The target is a putative bacterial oxidoreductase.

Target sequence: MADPDPFRPLAGRRALVTGASSGIGRAIAEILAGAGAAVVVSARRAERLETVVSGIEAAGGIAHAAPADAADNAAVDALWTTATAALGGLPDLVVANAGRGLQGGVLSSDEAAWEEMTRLNVLGAMHLMRVAAEALRAVHDGPSDDVPRDLFVIGSVVGTNVSPFSGVYGATKFAVEAAAEALRREVGKSGVRVTTIKPGIVASEFQEVAGYDHENFGQVIEKFGAMLDPEDVARCIRFVASQPANVHVNTLTVRPVGQDYP

Starting nanobody, numbered sequentially along the chain: QVQLQESGGGLVQPGGSLTLSCAASGYPIALLVMGWFRQAPGKENEGVAAISPSGGYKTYADSVKGRFTISRDNAKDTVYLRMNSLKPEDTAIYYCASGKFNSLLTVDYDYWGQGTQVTVSS

Predicted starting complex, target first:
Amino acid sequence: MADPDPFRPLAGRRALVTGASSGIGRAIAEILAGAGAAVVVSARRAERLETVVSGIEAAGGIAHAAPADAADNAAVDALWTTATAALGGLPDLVVANAGRGLQGGVLSSDEAAWEEMTRLNVLGAMHLMRVAAEALRAVHDGPSDDVPRDLFVIGSVVGTNVSPFSGVYGATKFAVEAAAEALRREVGKSGVRVTTIKPGIVASEFQEVAGYDHENFGQVIEKFGAMLDPEDVARCIRFVASQPANVHVNTLTVRPVGQDYP
Amino acid sequence: QVQLQESGGGLVQPGGSLTLSCAASGYPIALLVMGWFRQAPGKENEGVAAISPSGGYKTYADSVKGRFTISRDNAKDTVYLRMNSLKPEDTAIYYCASGKFNSLLTVDYDYWGQGTQVTVSS
């Protein structure tokens, strides 16, 4: 057999990406498809997903849209079934990326948003992690099984470091990252790699999390330089997923070089 | 919202060069994927180039690769398209565009400039 195609290191993988209509999730879907995976893209808005699918197909990739509310456990159960059918098999590369930001701390943030954000960022993400991990560990064929099976959780640098700007959002990232680490220990011997990706400042996510207005934005650029592009995060996922099944990069922090904290 | 204004179009001979500028206001372009599009007479709108928020990633239409360069100056909220080795087929109205939900691969641009005419004729 010829050597593996270095430009399609994920050929044959079946991916499911939540929060895939914009930002980091869209870039992940695009990069995984460009690397040879078949990708189901999920988010609430079907028309935004069709745009993502069209772009992937125009670039020669394979994608399917599956609208779902990631905060609704029944919708996530249905999404898993839909994704499995569309991909012709279990999703073996799952990216729990759906989430939302919220600026402010305990005293200053909009408390009306706390329950919805916690449901989406923590409880919905944990339910997807459970559904995926149960399905993937069940097909593991013993210690010699060398089929890679991946569950990625999109965390944040503020899931490890308390943010002065988004402390309640950060609390949800602490929670989901702790759950991901617990799950990693539960299923690693069953051949499921649970990986936490911790981005720093990403251009597509910045406004919702930090809430900077136009006048203050120039100060951020002068202090930190360029932010990450969503593709910088997506390339990390491609790298980790491309490792041989026995090799697990458990956690990866990726920041703009000028961002020392958080 | 984002307001975009193109400039720098004009008449050039085949093989000539032009640089288009797109000045933005109302939102920092450092948060946005920026793109250039063109519409030739009797043709549908065509993506020409796109550039990531940091400028670290760029895409080009096959027809312009190696001849056109997209760049950005986020401090000035400006995007550029340098067009070299121009051909009659490059004759079009060129538009600067952006959107909050777009990517380099997916065209979901909500904000468009008025356009600037580029004419390449011998």

All structures and binding outcomes described here were predicted by computer, and none was measured in an experiment.

## Mutant 1: L31W

The first swap, L31W, enlarged a side chain in the nanobody's CDR1 loop, where Leu31 nestled against the target's Ala203, Phe206, Phe217 and Met227. It was predicted to diminish binding sharply, so the starting design remained the reference, the design to beat.

The mutant could not be placed reliably on the target. Tryptophan is hydrophobic like this patch, but its rigid double ring may have been too large for a space that suited leucine.

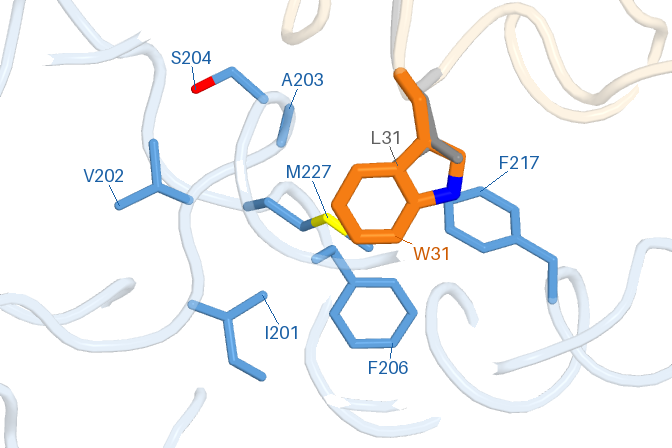
L31W laid onto the earlier design's pose near target Ala203, Phe206, Phe217 and Met227, with the old side chain gray, the new one orange and target residues blue. These views use one predicted model apiece and draw its polar contacts as dashes; a bond that most other predictions lack is treated as absent in the text.

## Mutant 2: S54R

In CDR2, S54R replaced a serine that hydrogen-bonded to target Asp229 through both backbone and side chain. Predicted binding fell steeply, and the swap was dropped.

No trustworthy pose emerged. Arginine beside an aspartate looks attractive on paper, but such a long side chain probably could not reproduce serine's close hydrogen bonding.

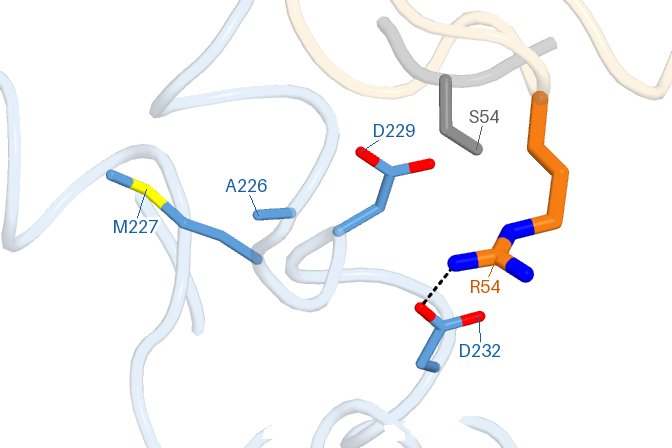
S54R with target Ala226, Met227, Asp229 and Asp232.

## Mutant 3: P53Y and L105M

This mutant paired P53Y in CDR2 with L105M in CDR3. Pro53 had rested on target Ala203, and Leu105 on target Glu30 and Ala59. Together the swaps were predicted to boost binding greatly, and the mutant became the reference.

Tyr53 kept the Ala203 contact, reached target Ser204 and Pro230, and added a backbone hydrogen bond to Asp229. Met105 lay against target Glu30 and Gly55. Elsewhere, the nanobody's Ala30 left target Phe217, and its Phe101 lost a backbone hydrogen bond to Arg26 and contact with Arg48. Tyrosine's broader footprint is a plausible source of the gain, but neither swap was tried alone.

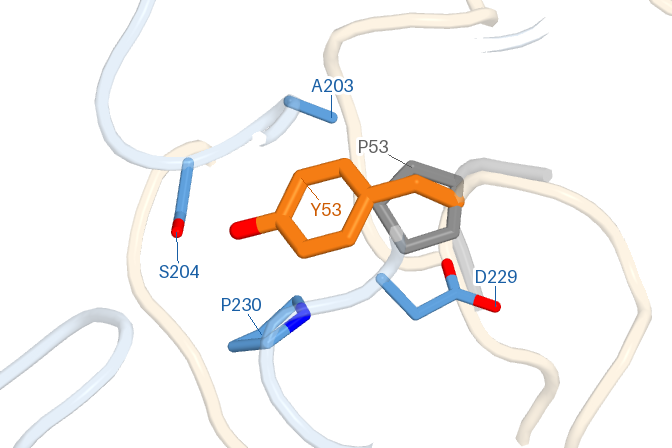
P53Y with target Ala203, Ser204, Asp229 and Pro230.

## Mutant 4: S52N and L104N

S52N changed a CDR2 serine that sat against target Asp229 and hydrogen-bonded to it, while L104N changed a CDR3 leucine that only grazed target Glu231. The pair was predicted to diminish binding severely and was not kept.

There was no dependable pose to inspect. Ser52 had the closer contact to lose, which makes its replacement the likelier culprit, though L104N may have contributed.

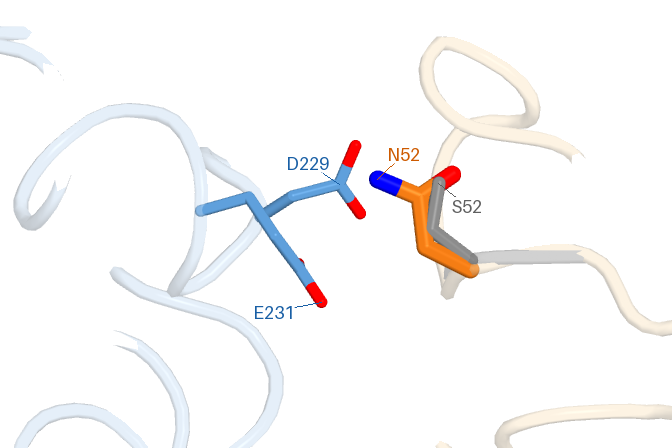
S52N laid onto the earlier design's pose, beside target Asp229 and Glu231.

## Mutant 5: S52V

S52V altered only Ser52, the hydrogen-bonding partner of target Asp229. The prediction was a large loss of binding, leaving the reference unchanged.

This mutant also lacked a convincing pose. Valine has no hydroxyl, and both it and asparagine are larger than serine, which suggests that the position needs a very small hydrogen-bond donor.

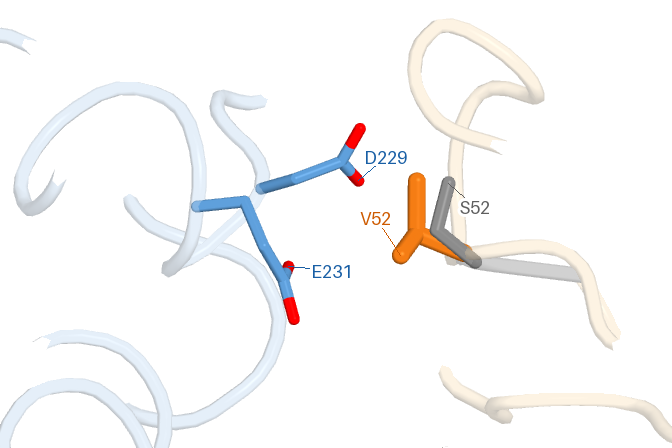
S52V with target Asp229 and Glu231.

## Mutant 6: Y27R and Y53V

Y27R and Y53V each replaced a tyrosine. In CDR1, Tyr27 hydrogen-bonded to target Gln207 and leaned on Tyr212. In CDR2, Tyr53 covered target Ala203, Ser204 and Pro230 and made a backbone hydrogen bond to Asp229. Computed binding was greatly diminished, and both tyrosines stayed.

The complex was too uncertain to reveal new contacts. Removing both rings probably cost useful packing, but this mutant could not show how much each mattered.

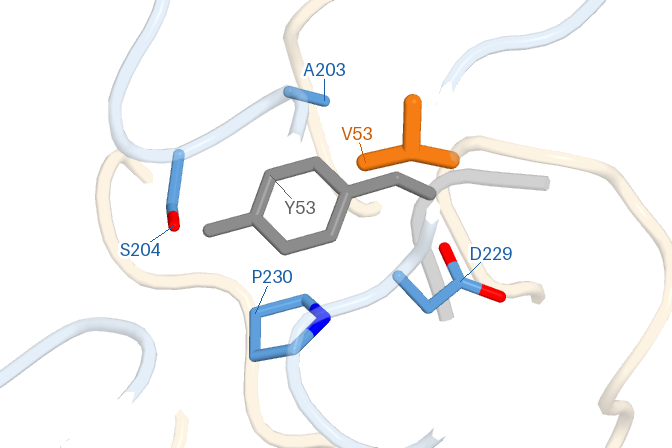
Y53V with target Ala203, Ser204, Asp229 and Pro230.

## Mutant 7: D108Y

D108Y put an aromatic ring in place of a CDR3 aspartate. Asp108 had formed a salt bridge with target Arg48 in the starting design, but in the current reference it merely brushed Thr51. The swap was predicted to diminish binding and was set aside.

Tyr108 found no lasting partner, although the nanobody's Phe101 regained its backbone hydrogen bond to target Arg26 and its Met105 reached Ala59. A negative charge may be useful near the target's arginines even without a direct salt bridge.

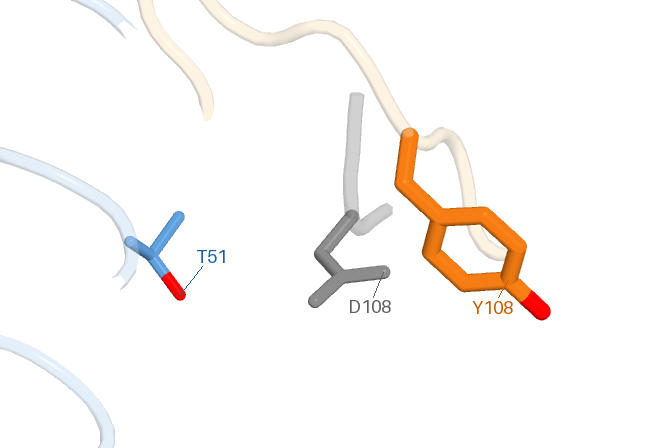
D108Y with target Thr51.

## Mutant 8: V107T

Next door in CDR3, V107T exchanged a methyl group for a hydroxyl on a residue with no consistent target contact. This was predicted to boost binding, and Thr107 joined Tyr53 and Met105 in a new reference.

Thr107 itself only skimmed target Thr51, too little to explain the gain. Nearby, however, the nanobody's Phe101 now lay against target Arg26, Ala27 and Glu30, and its Asp108 formed a salt bridge with Arg26. Some contacts disappeared: nanobody Tyr27 lost its hydrogen bond to Gln207, Leu31 left Ala203, and Ser103 no longer pressed on Arg26. Threonine may have acted indirectly, by changing how CDR3 settled against the target.

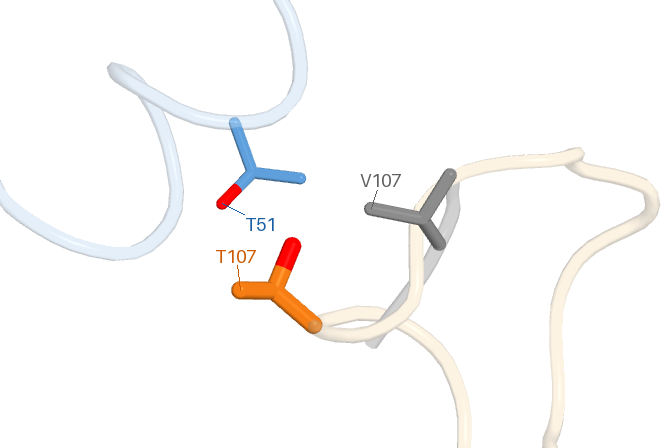
V107T near target Thr51, with the old binder laid onto the new pose.

## Mutant 9: Y53W and F101W

Y53W and F101W enlarged aromatic residues in CDR2 and CDR3. Tyr53 lay over target Ala203, Ser204 and Pro230, and Phe101 over the target helix bearing Arg26, Ala27 and Glu30. A steep drop in binding was predicted, so neither swap was carried forward.

Trp53 retained the tyrosine's contacts. Trp101 kept those of phenylalanine, added target Gly23 and Pro230, and hydrogen-bonded to Glu30. Meanwhile, nanobody Asn102 lost its hydrogen bond to target Glu231, and Met105 lost contact with target Thr51. Accommodating the larger rings may have disturbed the rest of CDR3, so extra contacts at one residue can be a poor guide to the whole interface.

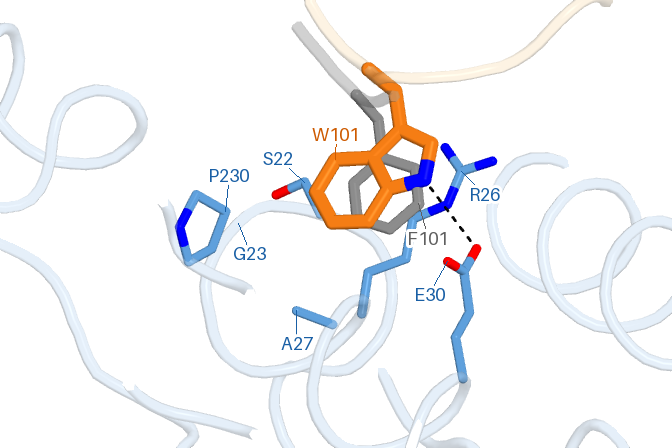
F101W with target Gly23, Arg26, Ala27, Glu30 and Pro230.

## Mutant 10: F101G and D108R

F101G removed the ring resting on target Arg26, Ala27 and Glu30, and D108R reversed the charge that paired with Arg26. The combination was predicted to diminish binding markedly, and the reference stood.

Gly101 made only glancing contact with Arg26, and Arg108 had no stable partner. Nanobody Ser103 gained contacts with target Arg26 and Glu30, and Leu31 returned to Ala203, but Asn102 and Med-loop packing again suffered: Asn102 lost target Glu231 and Met105 lost Thr51. Lost packing, a floppier loop and repulsion between arginines could all have contributed.

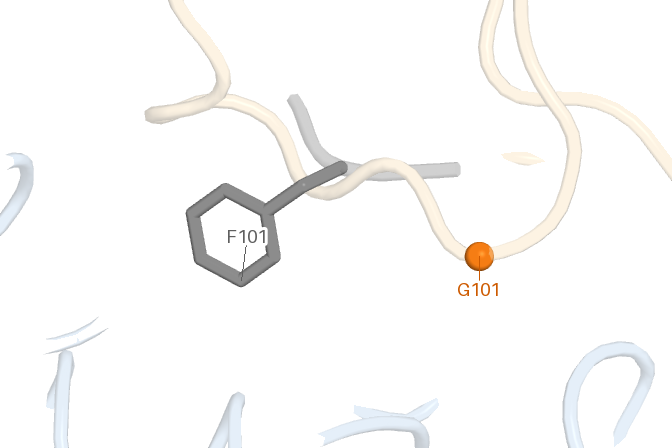
F101G with the old binder laid onto the new pose and no target residue close enough to be drawn.

## Mutant 11: Y53V

Here Y53V appeared alone, replacing the ring that spanned target Ala203, Ser204 and Pro230. Predicted binding diminished, and tyrosine was retained.

Val53 preserved the Ala203 contact and the backbone hydrogen bond to Asp229 but fell short of Ser204 and Pro230, suggesting that tyrosine's reach matters. The heavier loss in mutant 6 hints that Y27R did harm too, although the reference was different then.

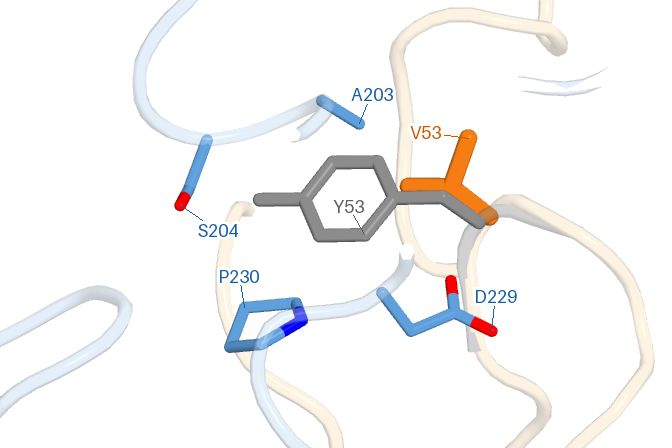
Y53V beside target Ala203, Ser204, Asp229 and Pro230.

## Mutant 12: P28F and T107Y

P28F replaced a CDR1 proline tucked against target Tyr212 and Phe217, while T107Y replaced the threonine that lightly touched target Thr51. These swaps were predicted to diminish binding substantially and were discarded.

The nanobody shifted on the target. Phe28 met target His214, Phe217, Gly218 and Ile221, whereas Tyr107 made no persistent contact. Nanobody Tyr27 and Phe101 found new interactions, but Leu31 came away from target Phe206 and Tyr212, and Ser52 no longer sat snugly against Asp229. Either new ring may have pushed the binder off these anchoring points.

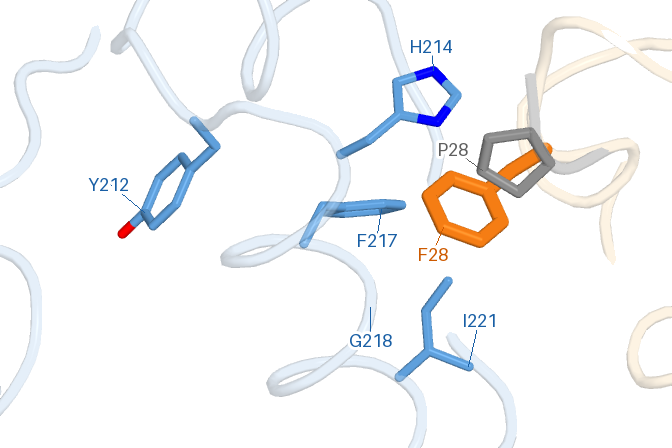
P28F with target Tyr212, His214, Phe217, Gly218 and Ile221.

## Mutant 13: S54G and D108S

S54G trimmed a serine that hydrogen-bonded to target Asp229, and D108S shortened the salt-bridge partner of target Arg26. Binding was predicted to be far weaker, so the reference held.

Gly54 kept only the backbone hydrogen bond, and Ser108 hardly reached Arg26 and Thr51. Nanobody Phe101 traded target Ala27 and Glu30 for Ser22, and Asn102 lost its bond to Glu231. Weakening polar links in both loops probably explains the result, though their shares cannot be separated.

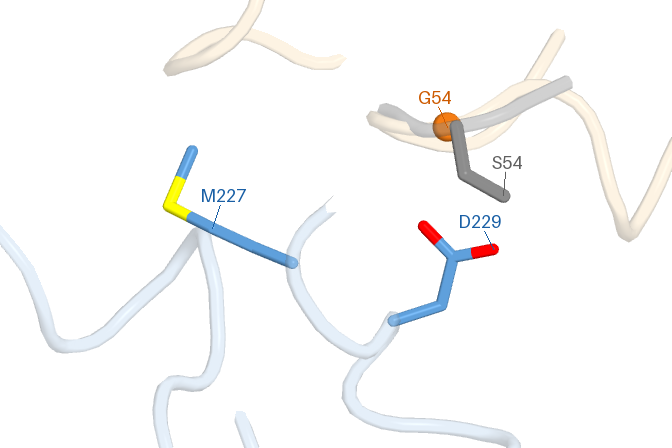
S54G with target Met227 and Asp229.

## Mutant 14: F101I

F101I substituted a branched hydrophobic side chain for the ring lying on target Arg26, Ala27 and Glu30. It was predicted to diminish binding, and phenylalanine stayed.

Ile101 contacted Arg26 alone. Being hydrophobic was apparently not enough, and a flat ring probably covers this helix better.

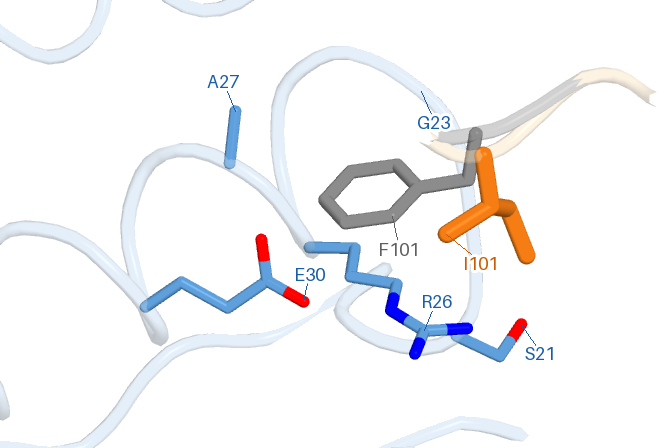
F101I with target Ser21, Gly23, Arg26, Ala27 and Glu30.

## What this target wants from a binder

The best design overall was mutant 8, which carried P53Y, L105M and V107T. It had a confidently modelled interface and was predicted to bind far better than the starting nanobody.

Final sequence: QVQLQESGGGLVQPGGSLTLSCAASGYPIALLVMGWFRQAPGKENEGVAAISYSGGYKTYADSVKGRFTISRDNAKDTVYLRMNSLKPEDTAIYYCASGKFNSLMTTDYDYWGQGTQVTVSS

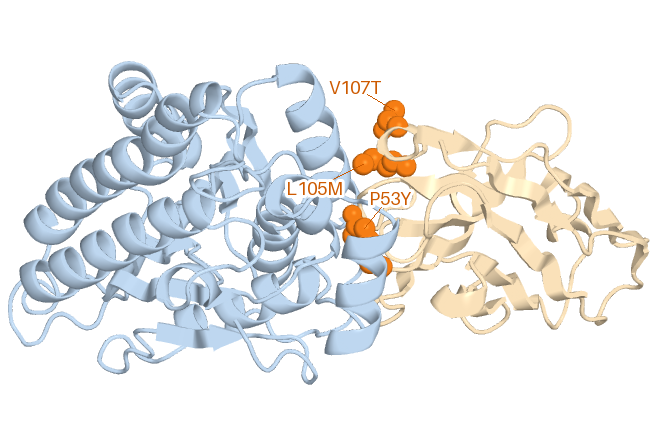
The whole final complex, with the target pale blue, the binder pale orange and the side chains that differ from the start as orange spheres.

The predictions favor a CDR2 built around target Asp229, with small hydrogen-bonding serines at binder positions 52 and 54. Between them, a tyrosine at 53 reaches across target Ala203, Ser204 and Pro230. Binder Tyr57 hydrogen-bonded to target Asp232 and Arg235, though it was never varied. In CDR1, they favor a medium-sized hydrophobic residue, Leu31, against target Phe206, Tyr212, Phe217 and Met227, supported by binder Tyr27 and Pro28.

In CDR3, the favored arrangement has phenylalanine at 101 on the target's Arg26 to Glu30 helix, a negative charge at 108 near Arg26, and a small polar threonine at 107. Binder Asn102 bonding to target Glu231, and Met105 resting on target Thr51 and Gly55, complete it.

The predictions argue against enlarging binder residues 31, 52 or 54, replacing the rings at 53 or 101 with smaller aliphatic side chains, or giving up the charge at 108. Extra bulk also deserves caution wherever its new contacts come at the expense of existing ones.